Designing a nanobody against yeast peptidyl-prolyl cis-trans isomerase D

This site on Saccharomyces cerevisiae peptidyl-prolyl cis-trans isomerase D mixes aromatic and aliphatic side chains with a charged arginine and lysine. A binder must cover the greasy surface without stranding polar groups away from water. All structures and binding changes here come from computation, and none has been checked by experiment.

Target: KEDTAEDPEITHKVYFDINHGDKQIGRIVMGLYGLTTPQTVENFYQLTISRDPKMGYLNSIFHRVIPNFMIQGGDFTHRSGIGGKSIFGNTFKDENFDVKHDKPGRLSMANRGKNTNGSQFFITTVPCPWLDGKHVVFGEVLDGMDVVHYIENVKTDSRNMPVKEVIIVESGELETVPLDNKDAAKLQEEIKAEASEAAHDEL

Starting nanobody: QLQLVESGGGLVQAGGSLRLSCTASGSVIYFGWFRQGPGKEREFVASIDASSDKTYYVDSVKGRFTISRDNAKNTLYLQMNSLKSEDTAVYYCAAIEEDDEPDGFHWGKGTRVTVSS

Structure prediction before any mutation:
Amino acid sequence: KEDTAEDPEITHKVYFDINHGDKQIGRIVMGLYGLTTPQTVENFYQLTISRDPKMGYLNSIFHRVIPNFMIQGGDFTHRSGIGGKSIFGNTFKDENFDVKHDKPGRLSMANRGKNTNGSQFFITTVPCPWLDGKHVVFGEVLDGMDVVHYIENVKTDSRNMPVKEVIIVESGELETVPLDNKDAAKLQEEIKAEASEAAHDEL
Amino acid sequence: QLQLVESGGGLVQAGGSLRLSCTASGSVIYFGWFRQGPGKEREFVASIDASSDKTYYVDSVKGRFTISRDNAKNTLYLQMNSLKSEDTAVYYCAAIEEDDEPDGFHWGKGTRVTVSS
């Protein structure tokens, strides 16, 4: 078994609890690469732990599900794939493409072209190398690939939207690896400050 | 429309070999093989990245199956050696058309592989 580029350090552990309609189907646990893609991770992390109904993944859905490819969610503004926004403003730049879509369980940003990251994300269910250099990979599934595969195979309509909603009914953080890299800690503080400034600009 | 034509399936005894082929009617950026065994969901088997020639395999076939392509012929191959009864499935060629925003793979019709014990 060959690992592609050695997996980056996990700095954040977060989770989604998923319902399919009224049925509880389990928890997806994700590890985030906060040293490799600190801005992208901060965006996803803050949206995951957020309790703000206007700005977070809680009660959002997986709106686009394609068997043998990926599951996609994170459009908390429109629940359809046309929306979402980041903590930095409507969109932000592609941070880097260092990590590849080389195996199932990569966590990556959806977009609408170069430098259009908002809040939408996807989880791969096969290697997706055609996405390399186009989508920023920022984490991986640590546990709950059985839940991912359940979602992957739900009944969908002609636009690949689940017929019964697949809903994130709880989201939050688990044990987080301490940041003991001085530069990474400083970057995290700068990212938080940038996000706060972006919120003022919207006013 | 992108067309994918598979061939090479058949009946083979355990331990034997088969070579599958899939020819695409146009340019693709992704080529891969999937299979669907009796009563199972379609599953990933192997793929090859068009730009890097890097190959990917599901663990159960590593060391036994080899994926390759002939870029000039737009043809994907799967060399299957040391076949086991659990490899019995319909094998599907999958591709993503060049420059398309994918709504999913283009799929071939499949070619049946039966491995007898």

Numbering runs sequentially along each chain rather than following an antibody scheme. Mutations are always in the binder, and each step starts from the working design, the best so far.

1. In p.Ser47Trp/p.Asp103Glu, Ser47 has no steady partner, while Asp103 forms a salt bridge with target Arg64 and a backbone hydrogen bond to target Asn160. The pair is predicted to be very damaging. No reliable complex emerges, so contacts cannot explain why.

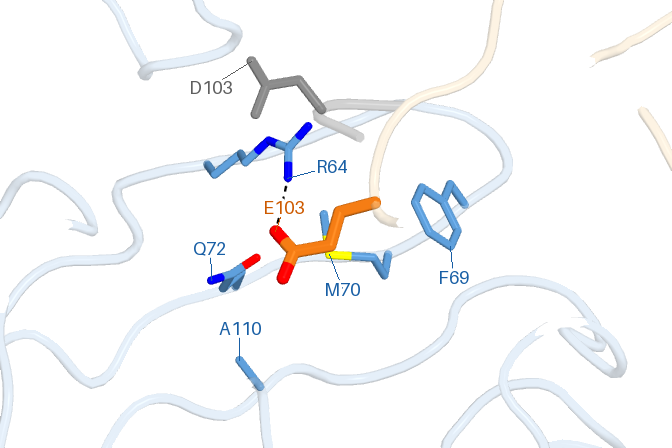
The p.Asp103Glu site, with the old binder laid onto the new pose, shows the old side chain in gray, the new in orange, and target Arg64, Phe69 and Gln72 in blue. These views use one predicted model apiece and draw its polar contacts as dashes; the discussion ignores those that don't recur across predictions.

2. Next comes p.Tyr30Trp/p.Asp49Ile/p.Pro102Glu/p.Asp103Gln. Tyr30 and Asp49 rest on target Pro129, while Pro102 and Asp103 engage target Arg64. The set is predicted to destabilize the complex severely. The binder's placement becomes uncertain, and no single mutation can be blamed.

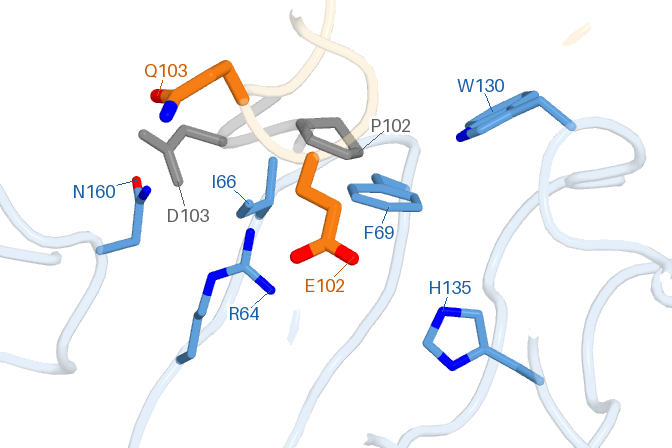
Mutations p.Pro102Glu/p.Asp103Gln with target Arg64, Phe69 and His135.

3. With p.Ile96Val/p.Pro102Met, the outgoing isoleucine touches target Trp130 and the proline's backbone hydrogen-bonds to target Arg64. The pair is predicted to boost binding greatly and enters the working design. Both contacts survive, and Met102 nestles among target Phe69, Phe122, Leu131 and His135. Binder Glu101 gains a backbone hydrogen bond to target Trp130 and a salt bridge with target Lys134. Flexible methionine filling a hydrophobic pocket is a plausible cause, although the two mutations are not separated.

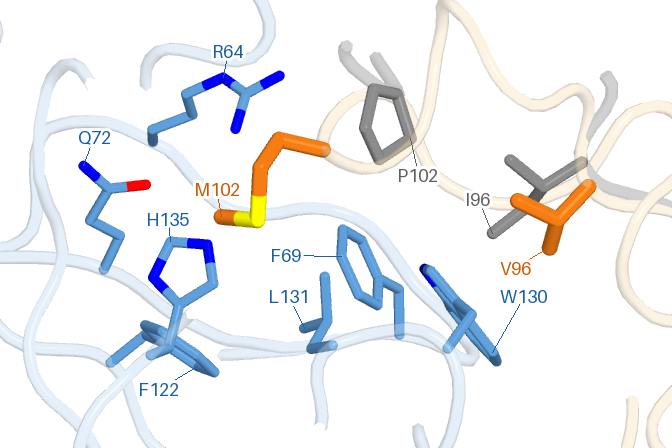
Mutations p.Ile96Val/p.Pro102Met with target Phe69, Phe122, Trp130 and His135.

4. The mutations are p.Asp49Leu/p.Glu101Asp/p.Asp103Gly/p.Phe105Lys, whose old residues respectively graze target Pro129, pair with Lys134, pair with Arg64 and lean on Trp130. They are predicted to be tolerated, without gain, and are not kept. Leu49 covers target Pro129 and Trp130, Asp101 retains the salt bridge, and Lys105 hydrogen-bonds to the backbone of target Asn68. The additions may offset the lost charge pair at 103.

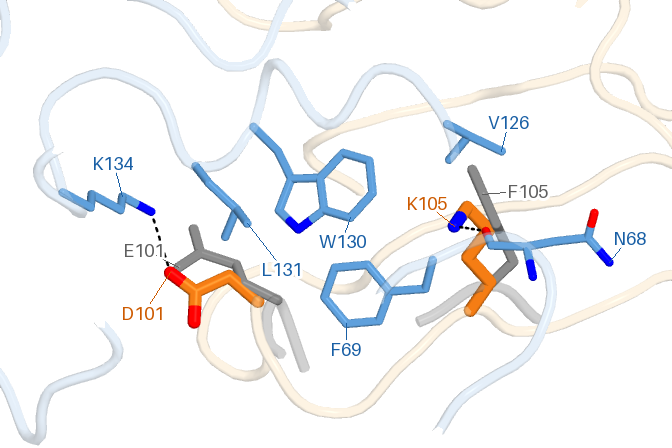
Mutations p.Glu101Asp/p.Phe105Lys with target Asn68, Trp130 and Lys134.

5. In p.Glu101Trp/p.Phe105Asn, the glutamate pairs with target Lys134 and the phenylalanine lies against target Trp130. This step is predicted to diminish binding. Trp101 contacts target Trp130, Leu131 and Lys134, and Asn105 bonds to the backbone of target Asn68. However, the salt bridge disappears and binder Met102 loses much of its pocket contact, which probably outweighs those gains.

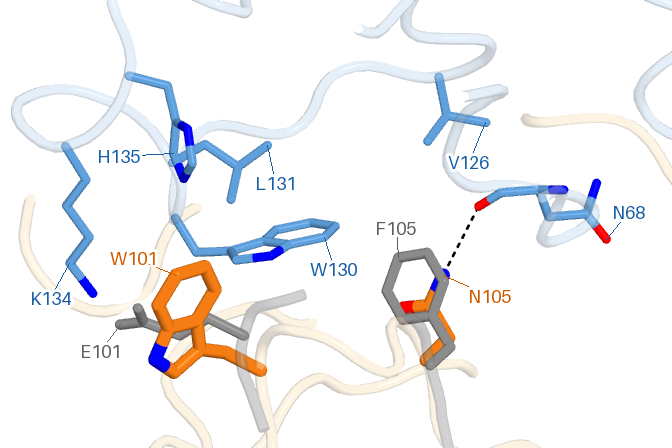
Mutations p.Glu101Trp/p.Phe105Asn with target Asn68, Trp130 and Lys134.

6. The set p.Tyr30Phe/p.Val96Trp/p.Gly104Phe/p.Phe105Asn replaces three neighbors of target Trp130 and a glycine that skims target Ile66 and Phe69. It is predicted to be very harmful. No dependable binding arrangement results; crowding by two new rings is possible, but no contacts confirm it.

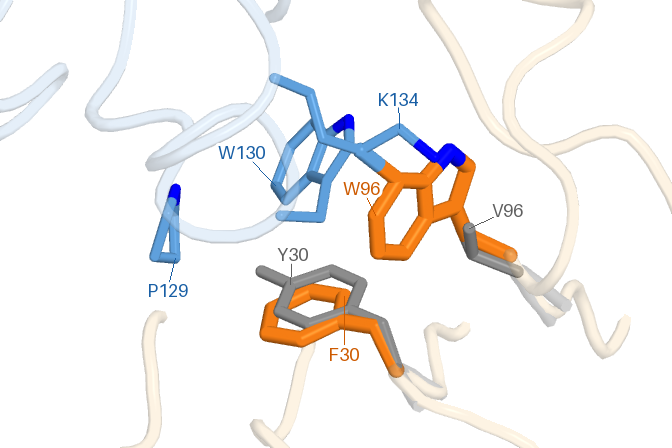
Mutations p.Tyr30Phe/p.Val96Trp with target Pro129 and Trp130, the old binder overlaid on the new pose.

7. With p.Asp103Ile/p.Gly104Val, branched side chains replace the partner of target Arg64 and the glycine near target Ile66. The pair is predicted to destabilize the complex strongly. The binder finds no convincing position, perhaps because adjacent β-branched residues restrict its loop.

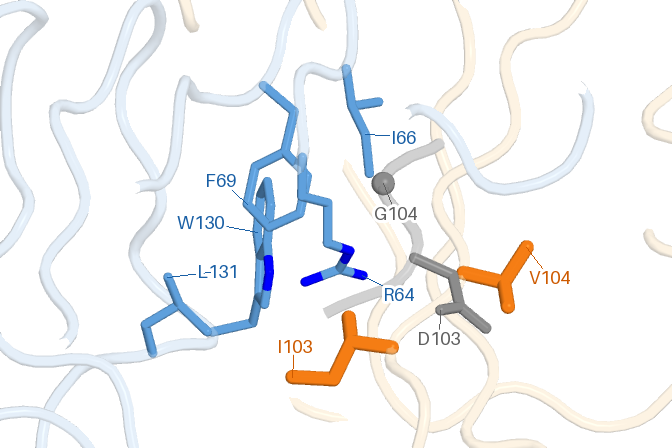
Mutations p.Asp103Ile/p.Gly104Val with target Arg64, Ile66 and Phe69.

8. The same two residues, facing target Arg64 and Ile66, undergo p.Asp103Ala/p.Gly104Pro. This is predicted to be harmful. Pro104 settles against target Ile66, but Ala103 only brushes target Arg64 and Phe69. Losing the salt bridge without adequate compensation may be the cost.

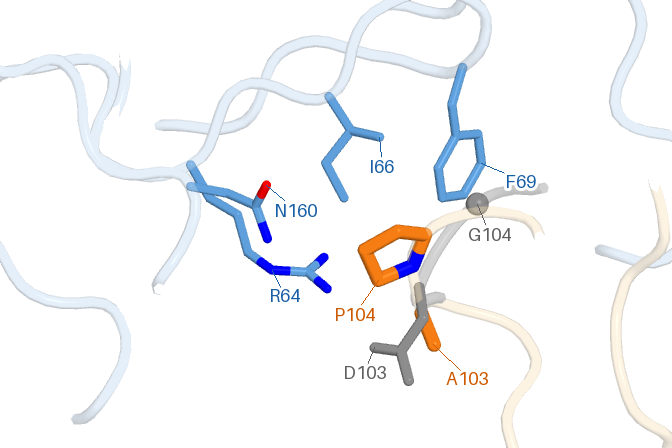
Mutations p.Asp103Ala/p.Gly104Pro with target Arg64, Ile66 and Phe69.

9. In p.Ile29Lys/p.Gly104Pro, the isoleucine rests on target Trp130 and the glycine grazes target Ile66. The pair is predicted to diminish binding sharply. Pro104 again meets Ile66. Lys29 still touches Trp130 but sits near target Lys134, suggesting repulsion between positive charges.

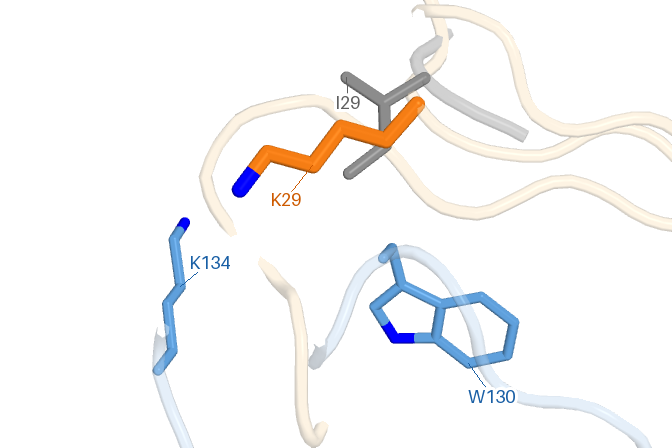
Mutation p.Ile29Lys with target Trp130 and Lys134.

10. The pair p.Asp49Leu/p.Gly104Pro replaces residues in faint contact with target Pro129 and Ile66, respectively. It is predicted to be advantageous and is carried forward. Leu49 lies against target Pro129 and Trp130, Pro104 contacts target Ile66, and binder Tyr30 gains a hydrogen bond to the backbone of target Pro127. Fuller nonpolar contact probably helps, and proline may also stiffen the loop.

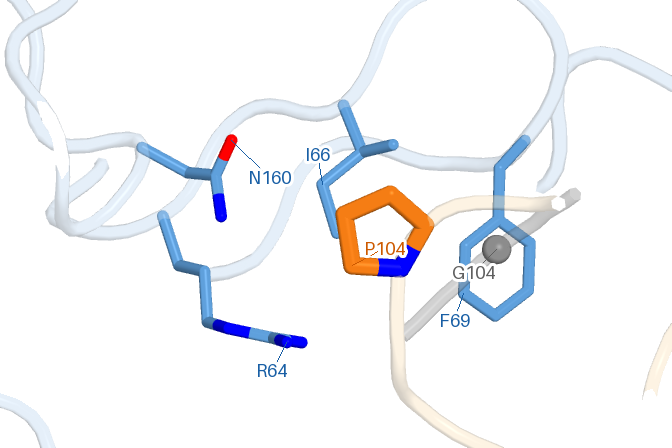
Mutation p.Gly104Pro with target Arg64, Ile66 and Phe69.

11. All four residues replaced in p.Ile29Lys/p.Tyr30Thr/p.Glu101Asp/p.Phe105Pro touch target Trp130. The combination is predicted to be highly damaging. Lys29 again approaches target Lys134, while Asp101 bonds to target His135 and makes no salt bridge. Binder positions 29 and 105 leave Trp130, and binder Tyr56 loses target Asp102 and Pro127. Repulsion and thinner packing may both contribute.

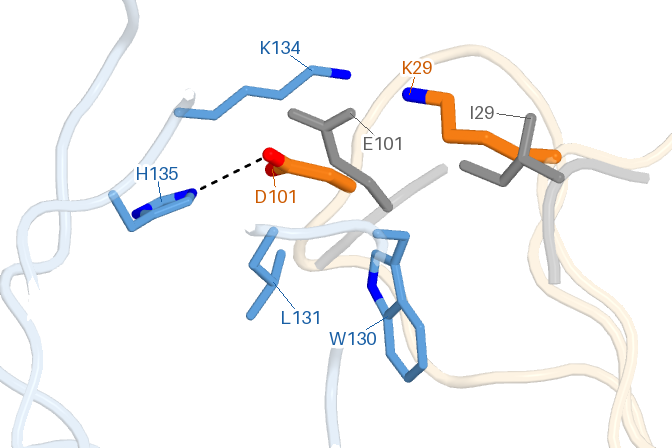
Mutations p.Ile29Lys/p.Glu101Asp with target Trp130, Lys134 and His135.

12. The set p.Tyr30Ile/p.Leu49Tyr/p.Val96Phe/p.Met102Glu alters three residues on target Trp130 and the methionine in the pocket. It is predicted to destabilize the complex greatly. No trustworthy pose remains to inspect, though burying a carboxylate among hydrophobic groups would likely be costly.

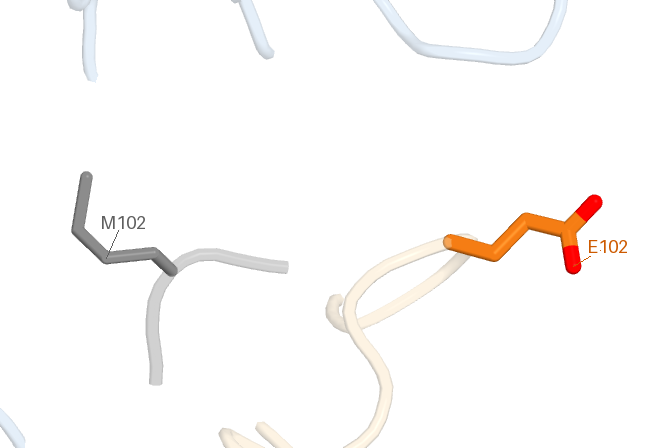
Mutation p.Met102Glu, with the old binder overlaid on the new pose.

13. In p.Tyr30Val/p.Tyr56Ala/p.Val96Leu/p.Met102Trp, both tyrosines contact target Pro127 and Pro129, the valine touches target Trp130, and the methionine occupies the pocket. The step is predicted to be very harmful. Trp102 keeps the pocket contacts, but Val30 and Ala56 both lose Pro129, and binder Ile29 leaves Trp130. Removing the tyrosine rings may matter, although strain from the larger replacements cannot be excluded.

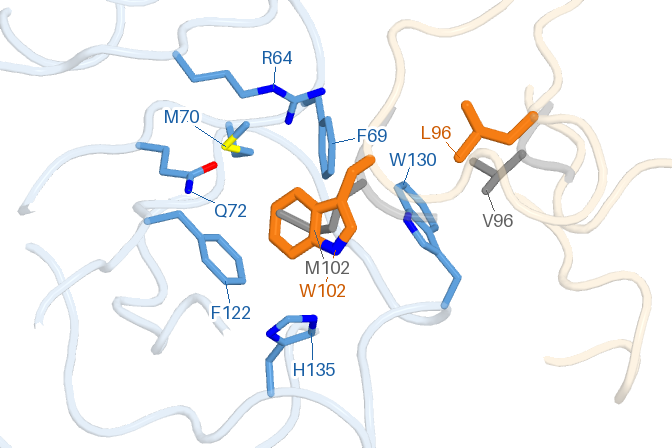
Mutations p.Val96Leu/p.Met102Trp with target Phe69, Phe122 and Trp130.

14. With p.Asp103Gly/p.Phe105Lys, the outgoing aspartate pairs with target Arg64 and the phenylalanine touches target Asn68 and Trp130. The change is predicted to be harmless but no improvement, so the working design stands. Lys105 hydrogen-bonds to the Asn68 backbone and still reaches Trp130, perhaps balancing the lost salt bridge.

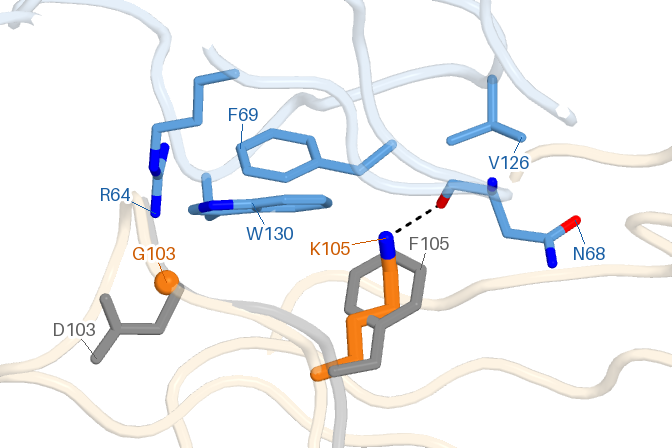
Mutations p.Asp103Gly/p.Phe105Lys with target Arg64, Asn68 and Trp130.

15. Those mutations return in p.Tyr30Ser/p.Glu101Asp/p.Asp103Gly/p.Phe105Lys. Beforehand, Tyr30 contacts target Pro127, Pro129 and Trp130, and Glu101 pairs with target Lys134. The set is predicted to be slightly helpful, and all four are kept. Ser30 touches only Trp130, Asp101 holds the salt bridge and meets target Leu131, and Lys105 bonds to the backbone of target Asn68. Comparison with step 14 points to position 30, 101 or both, but the contacts do not clearly explain the small gain.

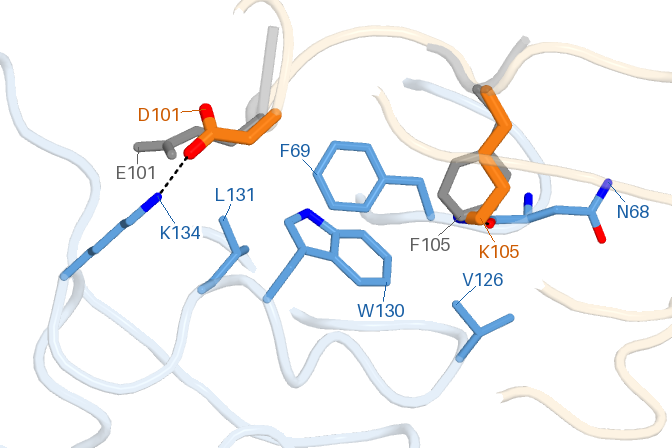
Mutations p.Glu101Asp/p.Phe105Lys with target Asn68, Leu131 and Lys134.

16. In p.Val28Thr/p.Ile29Lys/p.Ser30Asn/p.Asp100Asn, Ile29 and Ser30 touch target Trp130, while the other two lack steady partners. The set is predicted to diminish binding greatly. The binder shifts: Asn100 bonds to the Trp130 backbone, but binder Lys29 and Leu49 lose that residue, and binder Asp101 loses its hydrogen bond and salt bridge. The new contacts apparently cannot replace the old.

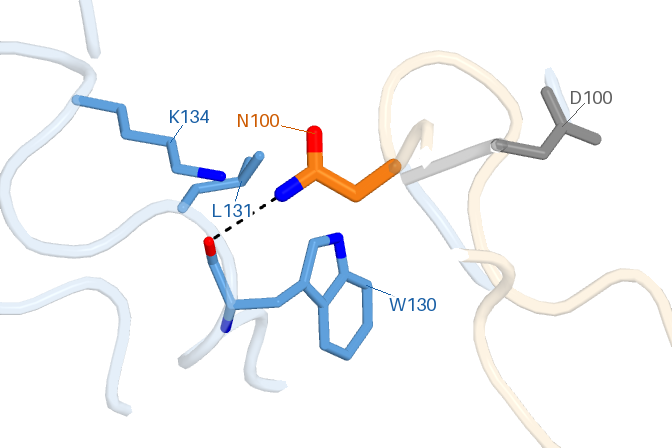
Mutation p.Asp100Asn with target Trp130, Leu131 and Lys134.

17. The pair p.Tyr56Phe/p.Asp101Tyr changes the ring lying on target Asp102, Pro127 and Pro129, and the acid paired with target Lys134. It is predicted to be severely damaging. No credible complex forms in the model. Losing the acid is a plausible cause, as in step 5, but the missing hydroxyl at 56 could also matter.

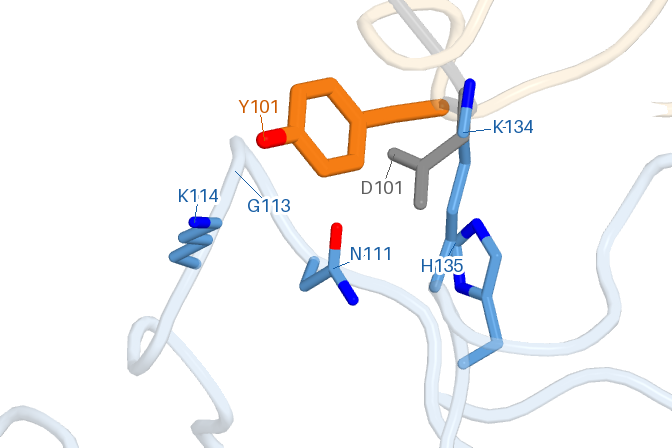
Mutation p.Asp101Tyr with target Lys134 and His135, the old binder overlaid on the new pose.

The best design is that of step 15, predicted to bind far better than the start. It accumulates p.Tyr30Ser/p.Asp49Leu/p.Ile96Val/p.Glu101Asp/p.Pro102Met/p.Asp103Gly/p.Gly104Pro/p.Phe105Lys from steps 3, 10 and 15.

Final nanobody: QLQLVESGGGLVQAGGSLRLSCTASGSVISFGWFRQGPGKEREFVASILASSDKTYYVDSVKGRFTISRDNAKNTLYLQMNSLKSEDTAVYYCAAVEEDDDMGPKHWGKGTRVTVSS

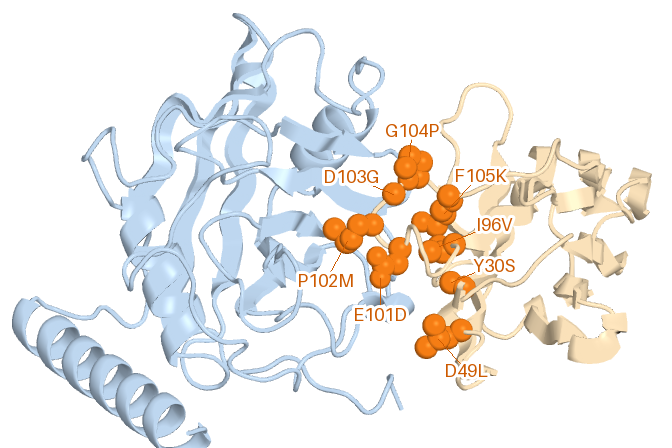
The whole final complex, with the target pale blue, the binder pale orange and side chains that differ from the start as orange spheres.

For this target, the predictions favor a flexible hydrophobic side chain, here methionine, at binder position 102, reaching target Phe69, Phe122, Leu131 and His135 while its backbone bonds to target Arg64. Beside it, they favor either acidic residue at 101 to pair with target Lys134. Aliphatic residues at binder positions 29, 49 and 96 suit target Trp130, while binder Phe34, Phe44 and Tyr56 together cover target Val126, Pro127 and Pro129. Proline at 104 adds contact with target Ile66 and is favored when introduced with Leu49. Position 30 can be as small as serine, and the salt bridge at 103 appears dispensable when glycine there accompanies lysine at 105.

The predictions disfavor designs with lysine at 29, aromatic residues at 96 or 101, glutamate at 102, branched residues at both 103 and 104, or a replacement for binder Tyr56. Each of these warnings comes from combined mutations, so the individual costs remain inferences.